# Shaping a minibinder against a Halomonas HNH endonuclease

The surface covered on this target, an HNH endonuclease from Halomonas, is mostly helical. Hydrophobic side chains run along its N-terminal stretch, with lysine, arginine and nearby loops completing the site. A 91-residue minibinder lies across it, mainly using its first and third helices.

Target sequence: MLKSMLKIAQNTINSKTGSGYRKIYLSRYQQDEHACAGCKSTFPTSRIQVDHIIPQKHGGSNAITNLQAMCAPCNNAKSAKIDQLALKYSGAALVREIKKIYR

Starting binder sequence: SIPNEILMKLFDIAELLQELIDIDDDITELEQAIANGDGDLDENKRKLAANIAKFPIVREKAIRLLRTIIRLASDEPTIVSNMKQILSMLQ

Predicted complex (target, then binder):
């Protein structure tokens, strides 16, 4: 039930945002520096990537709850770790393992 | 398209719904740990009670926000319909 509710909210957001999720994230968090979700160091906006916590290819949405700031090295490390998890897990199980590590 | 205020409130409702999911998952995991005798029993019981108490607080915040979105976005039929659907499921 709750997951269906979230899906409806995410679809509503996606229908109104398209591919502009970086702009939307930065509209919500307008500070000049952002903490990297990986290393916790702060970086200026120009050095931050807006990352899908659950990657879009694994069903992640553009909702703000699925977006985070990451520096390039941490984002690259996250992508490598998720690729490793995807060797063992798929579907909902993979999403659960990603959430244990990254939220 | 839609006013930025309405879009930000749509993000807020998704965050509250995700928080409810996380609380529900934590309750399930804690109940199983307590039943299995895993971990620190007293700490797990305290965490369980805290999550059970938190759920209705977050649920009520979500209900109020949904009603606000429905009022503000009254000329957006898709938003209104979708938020009413969530509200119905949540109540």
């Amino acid at each position: 039930m709750l997951k269906s509710m979230l899906k409806i909210a995410q679809n509503t957001i996606n229908s109104k945002t398209g591919s502009g999720y970086r702009k939307i994230y930065l509209s919500r968090y307008q500070q000049d520096e952002h903490a990297c979700a990986g290393c916790k160091s702060t970086f200026p906006t120009s050095r931050i990537q807006v990352d899908h916590i659950i990657p879009q290819k694994h069903g992640g949405s553009n909702a703000i709850t699925n977006l985070q700031a990451m520096c390039a090295p941490c984002n690259n490390a996250k992508s490598a770790k998720i690729d490793q998890l995807a060797l063992k897990y798929s579907g909902a199980a993979l999403v659960r393992e990603i959430k244990k590590i990254y939220r | 398209s839609i006013p930025n205020e309405i879009l930000m409130k749509l993000f807020d409702i998704a965050e509250l719904l995700q928080e409810l999911i996380d609380i529900d998952d934590d309750i399930t995991e804690l109940e199983q740990a307590i039943a299995n005798g895993d971990g620190d029993l007293d700490e797990n019981k305290r965490k369980l009670a805290a999550n059970i108490a938190k759920f209705p607080i977050v649920r009520e915040k979500a209900i109020r926000l949904l009603r606000t979105i429905i009022r503000l976005a009254s000329d957006e039929p898709t938003i209104v319909s979708n938020m009413k659907q969530i509200l119905s499921m949540l109540q």

All structures and binding effects here are computed, and only experiments could confirm them. Each variant carries one substitution in the binder and is compared with the template, the best design so far.

## Around the target's N-terminal end

For predicted binding to the target, is the Q18E variant an upgrade or a downgrade? Neither; it is a sideways move. Q18, on binder helix 1, only grazes target L6 and T65. Glutamate rests against L6 and hydrogen-bonds to T65, but the closer contact brings no clear benefit, and the template keeps glutamine.

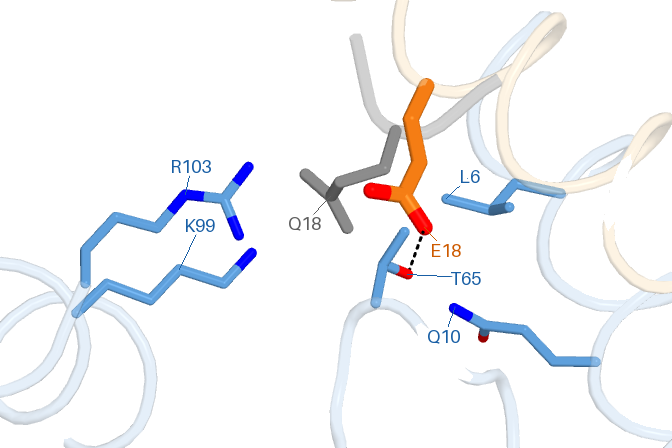
Q18E, with the old side chain in gray, the new one in orange and target residues, including L6, Q10 and T65, in blue. Dashes in these pictures mark polar contacts in a single prediction; only those that persist from model to model count as bonds in the text.

In terms of modelled binding, is Q18M an improvement or a regression over the template? Neither; it performs on par. Methionine turns the same light touches into nonpolar packing with target L6 and T65. Since neither an acidic nor a hydrophobic replacement matters much, this position appears tolerant.

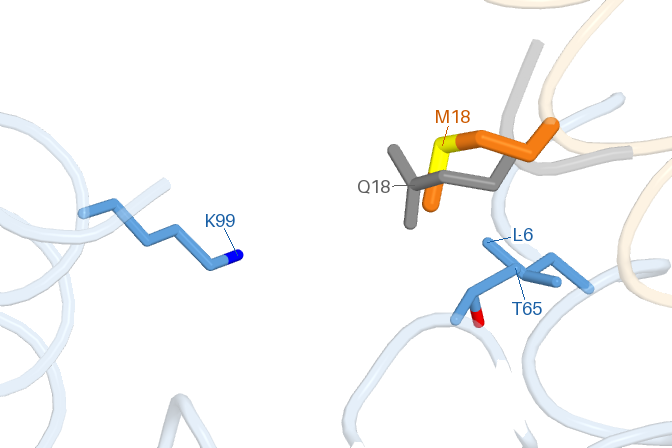
Q18M beside target L6, T65 and K99.

Does D24R cost us anything in predicted binding? No cost; binding holds. D24, on binder helix 1, lies against target L2. Arginine keeps that contact while bringing a positive charge near target K3. Like charges repel, but these flexible side chains may have room to avoid a penalty.

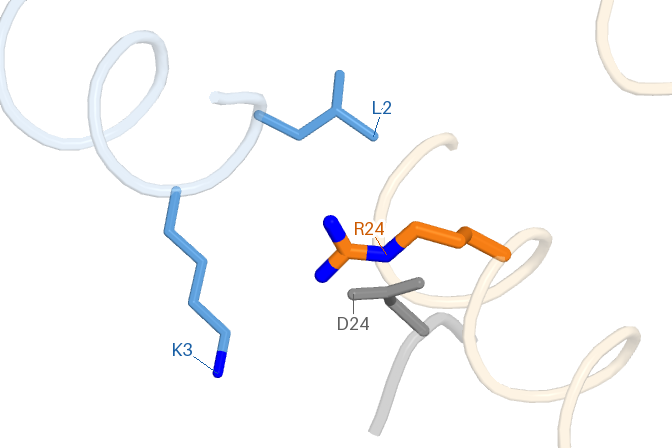
D24R beside target L2 and K3.

Does F55V weaken the modelled interaction between binder and target? No, it is essentially unaffected. F55 reaches from binder helix 2 to target L2, whereas the shorter valine makes no lasting contact with the target. The ring seems dispensable, perhaps because binder L20 and I21 also cover L2.

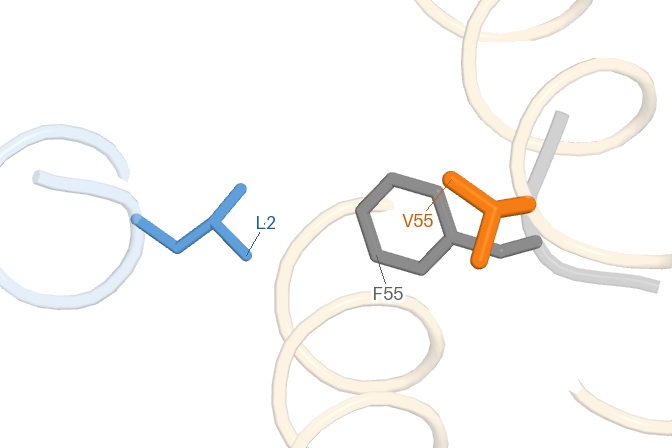
F55V shown with target L2.

Is the M89V variant predicted to bind less well than the template? No, comparable binding is expected. On binder helix 3, valine meets target M1 and M5 as methionine does. Binder D24 loses contact with target L2, and binder L90 with target M5, at no evident cost.

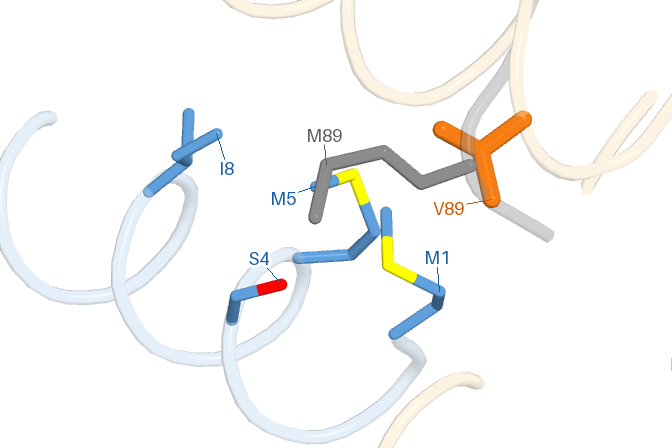
M89V beside target M1, S4, M5 and I8.

Is D24S a predicted upgrade or downgrade for binding? Neither; the move is sideways. The small, neutral serine scarcely reaches target L2, against which aspartate rests. Together with D24R, this suggests that neither charge nor size matters much at binder position 24. The starting design remains the template.

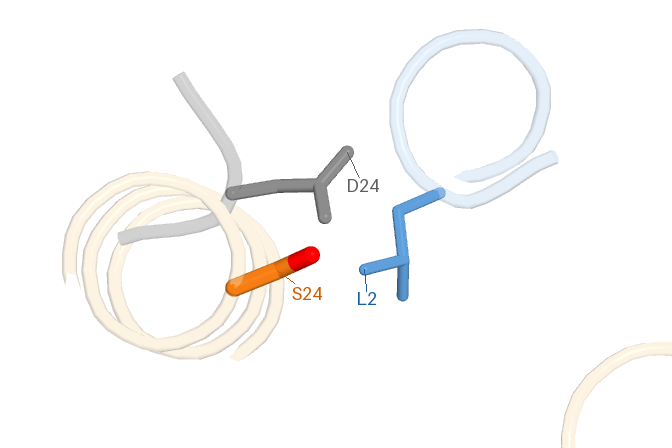
D24S shown with target L2.

## The middle of the interface

In computed binding, is A14Y an improvement or a regression over the template? An improvement, and a large one. A14, on binder helix 1, only brushes target L6, A9 and I13. Tyrosine settles against these residues and extends to target Q10 and the loop residues A63, I64 and T65. Its broad ring probably fills space that alanine leaves empty between the target's helix and loop.

Farther along, binder N4 gains a hydrogen bond to target Q30, and binder F11 gains contact with target S27 and R28. The A14Y variant becomes the template.

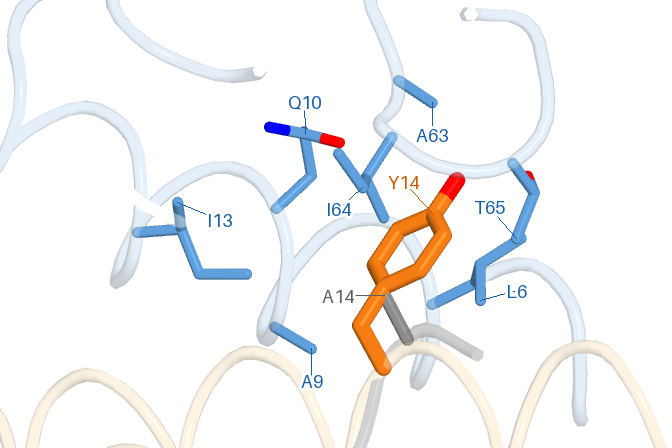
A14Y among target L6, A9, Q10, I13, A63, I64 and T65.

Does L7T cost anything in expected binding? Yes, a great deal is lost. L7, on binder helix 1, sits against target T17, while threonine only skims K16 and T17. Despite new contacts elsewhere, binder I2 parts from target K16, binder N4 from target Q30, and binder F11 from target S27. Leucine's nonpolar reach may help seat this end of the helix.

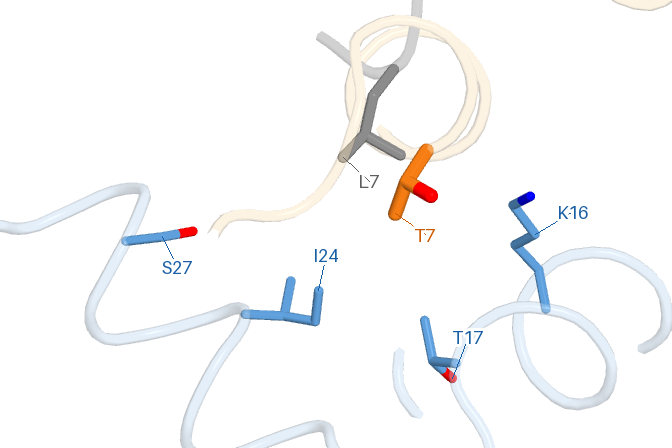
L7T beside target K16, T17, I24 and S27.

Does I79V weaken the predicted interaction? Yes, it weakens it greatly. On binder helix 3, either residue touches target K16, so the local contact does not explain the loss. Elsewhere, binder N4 loses target Q30, binder F11 exchanges target S27 and R28 for A63, and binder L7 gains target I24. Trimming the side chain may shift how the whole binder sits.

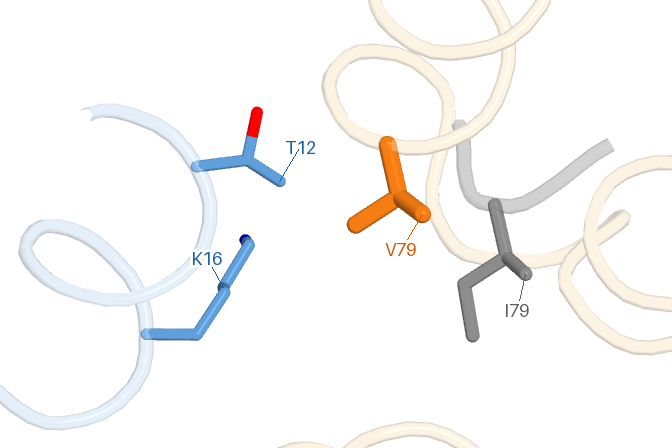
I79V beside target T12 and K16.

Would the I86W variant be expected to bind less well than the template? Yes, far weaker binding is predicted. I86, on binder helix 3, nestles among target M5, I8 and A9. With tryptophan, the binder cannot be placed reliably on the target, so its contacts are unknown. A plausible reading is that the indole ring is too bulky for this spot.

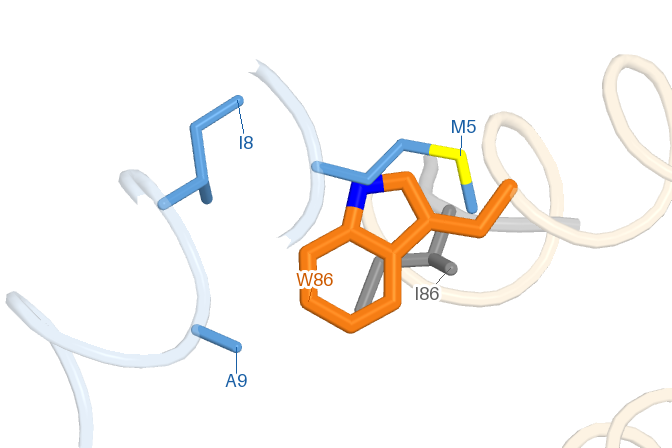
I86W shown with target M5, I8 and A9.

For modelled binding, is F11W an upgrade or a downgrade? A downgrade. F11, on binder helix 1, lies among target I13, I24, S27, R28 and I64. Tryptophan keeps most of that packing and hydrogen-bonds to S27. However, binder D12 loses its salt bridge with target R28, and binder Y14 loses target A63 and T65. The larger ring seems to unsettle its neighbors by more than the new bond repays.

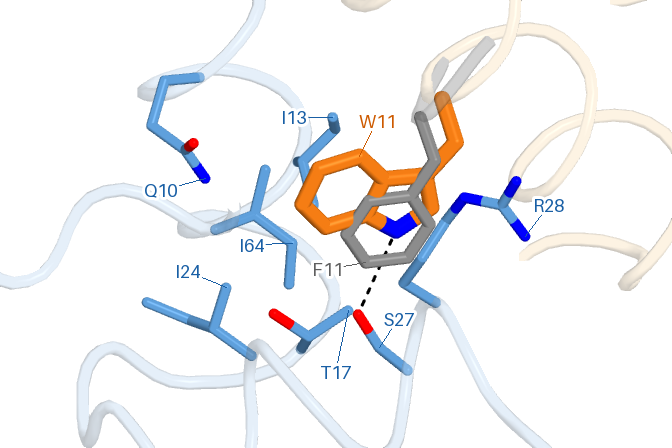
F11W among target residues including I13, I24, S27, R28 and I64.

## The two ends of the interface

In predicted binding, is M89I an improvement or a regression? A large regression. In this template, binder M89 touches target M1, S4 and M5, and isoleucine gives up S4. At the opposite end, binder N4 loses target Q30 and binder F11 loses target S27 and R28, as with I79V.

Branching alone is a poor explanation, since valine is also branched and is tolerated in the starting design. The template carrying Y14 may be more sensitive here, though the cause is uncertain.

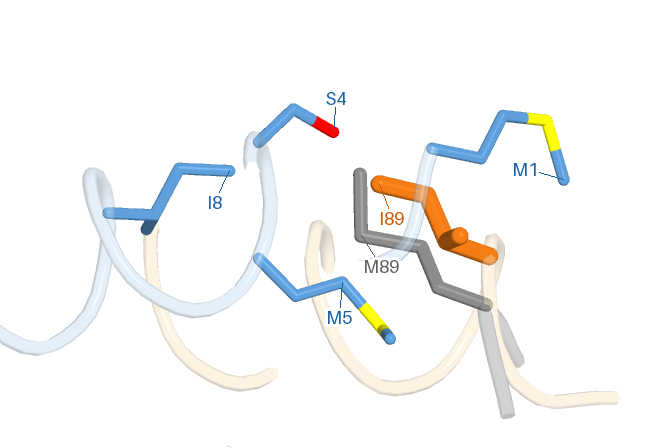
M89I beside target M1, S4, M5 and I8.

Does N4Y cost us anything in computed binding? Yes, the loss is large. N4, early in binder helix 1, hydrogen-bonds to target Q30, whereas tyrosine merely grazes target S27 and R28. Binder F11 also slips off S27 and R28, and binder D12 loses its salt bridge to R28. New contacts elsewhere do not compensate, which suggests that a compact amide suits this polar edge better than a large ring.

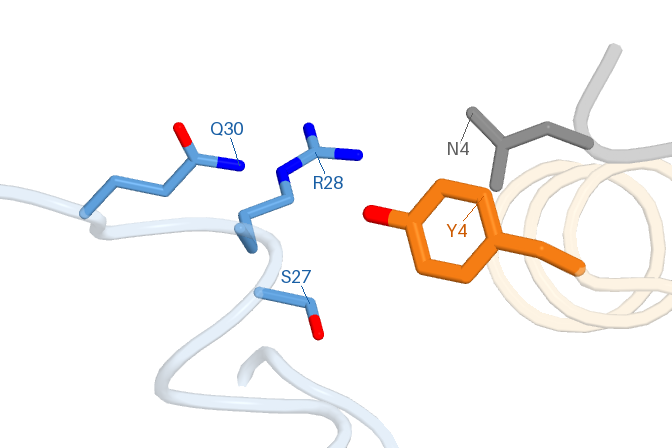
N4Y beside target S27, R28 and Q30.

Does L7S weaken the modelled interaction? Yes, severely. Serine hardly reaches target T17, where leucine rests. Binder T78 gains contact with target K16, but binder N4 again loses target Q30, and binder F11 loses target S27 and R28. As with threonine, a short polar side chain appears unable to supply leucine's packing.

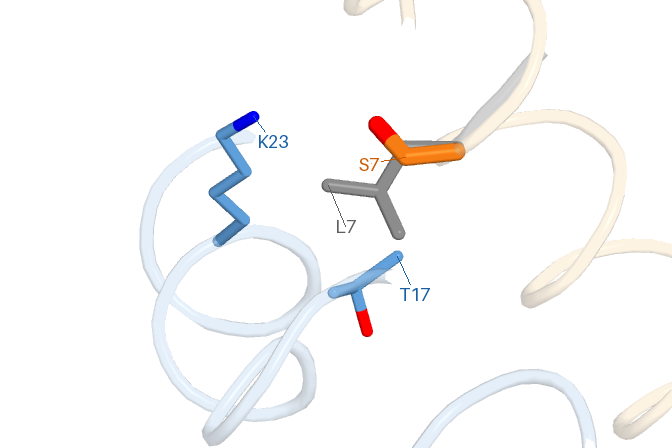
L7S near target T17 and K23, with the old binder laid onto the new pose.

Is the M8Q variant expected to bind less well than the template? No; better binding is predicted. In this template, M8 on binder helix 1 makes only glancing contact with target S27, R28 and Q30. Glutamine hydrogen-bonds to the backbone of S27, lies along R28, and hydrogen-bonds to R28 through both its side chain and its backbone.

An amide can donate and accept hydrogen bonds, which probably suits this polar patch better than methionine does. The gain comes even though binder Y14 loses target I64, and binder D24 and F55 lose target L2. M8Q joins A14Y in the template.

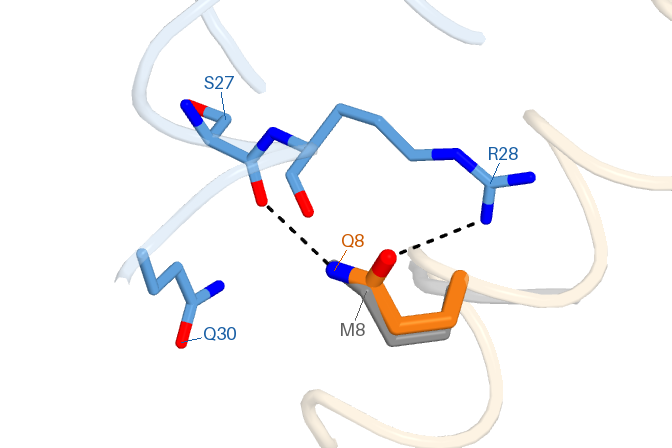
M8Q beside target S27, R28 and Q30.

## Binder helix 3 along target I8

For expected binding, is I86V an upgrade or a downgrade? Neither; it is a sideways step, and isoleucine stays. Valine holds on to target M5 and I8 while giving up A9. Set beside I86W, albeit on a different template, this suggests that the position accepts a little less bulk more readily than much more.

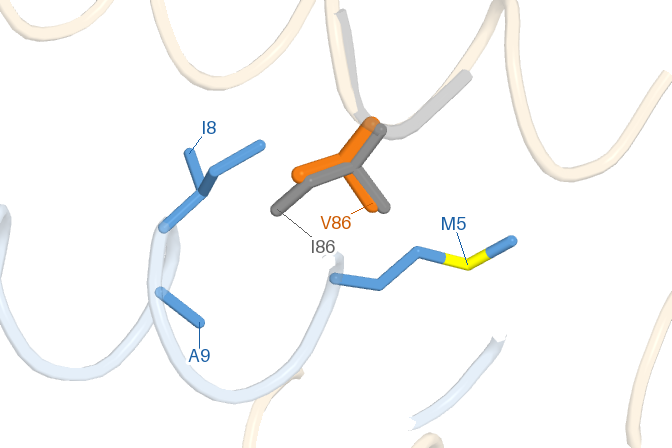
I86V beside target M5, I8 and A9.

In predicted binding, is N82Y an improvement or a regression over the template? Neither; it performs on par, and asparagine stays. Binder N82 lies against target I8 and hydrogen-bonds to target T12. Tyrosine keeps only the I8 contact, while binder F55 regains target L2. The hydrogen bond may be dispensable, or its loss may be offset by packing.

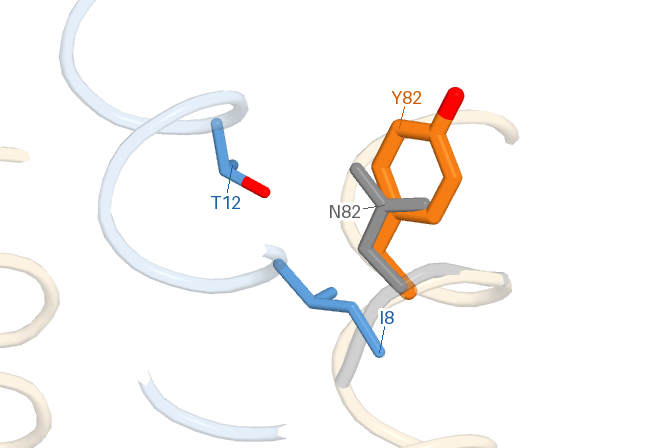
N82Y beside target I8 and T12.

## The whole interface

The best design carries M8Q and A14Y. It is predicted to bind far better than the starting design, and its interface is modelled with confidence.

Final binder sequence: SIPNEILQKLFDIYELLQELIDIDDDITELEQAIANGDGDLDENKRKLAANIAKFPIVREKAIRLLRTIIRLASDEPTIVSNMKQILSMLQ

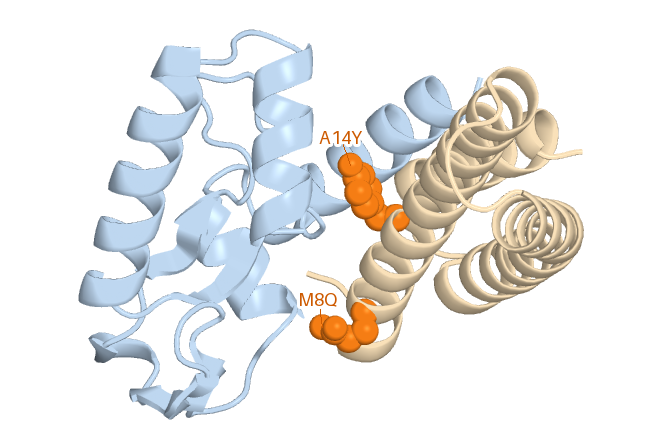
The final complex, with the target in pale blue, the binder in pale orange and the side chains from M8Q and A14Y as orange spheres.

The predictions favor a binder with a well-filled hydrophobic center. On binder helix 1, that means tyrosine at 14 to span the target's helix and loop, phenylalanine at 11 against target I13, I24 and I64, and leucine at 7 against target T17. On binder helix 3, they favor isoleucine at 79, isoleucine or valine at 86 and, with Y14 present, methionine at 89.

At the polar edge, they favor amides at binder positions 4 and 8 to hydrogen-bond with target Q30, S27 and R28. Binder D12 and E15 form salt bridges with target R28, and binder E76 with target K16, although no substitution tests these directly. Binder positions 18, 24, 55 and 82 tolerate the replacements tried.

The predictions argue against short polar residues at binder position 7, tryptophan at 11 or 86, and tyrosine at 4. Even conservative substitutions at 79 and 89 deserve caution, because they can keep most local contacts while disturbing modelled contacts across the interface.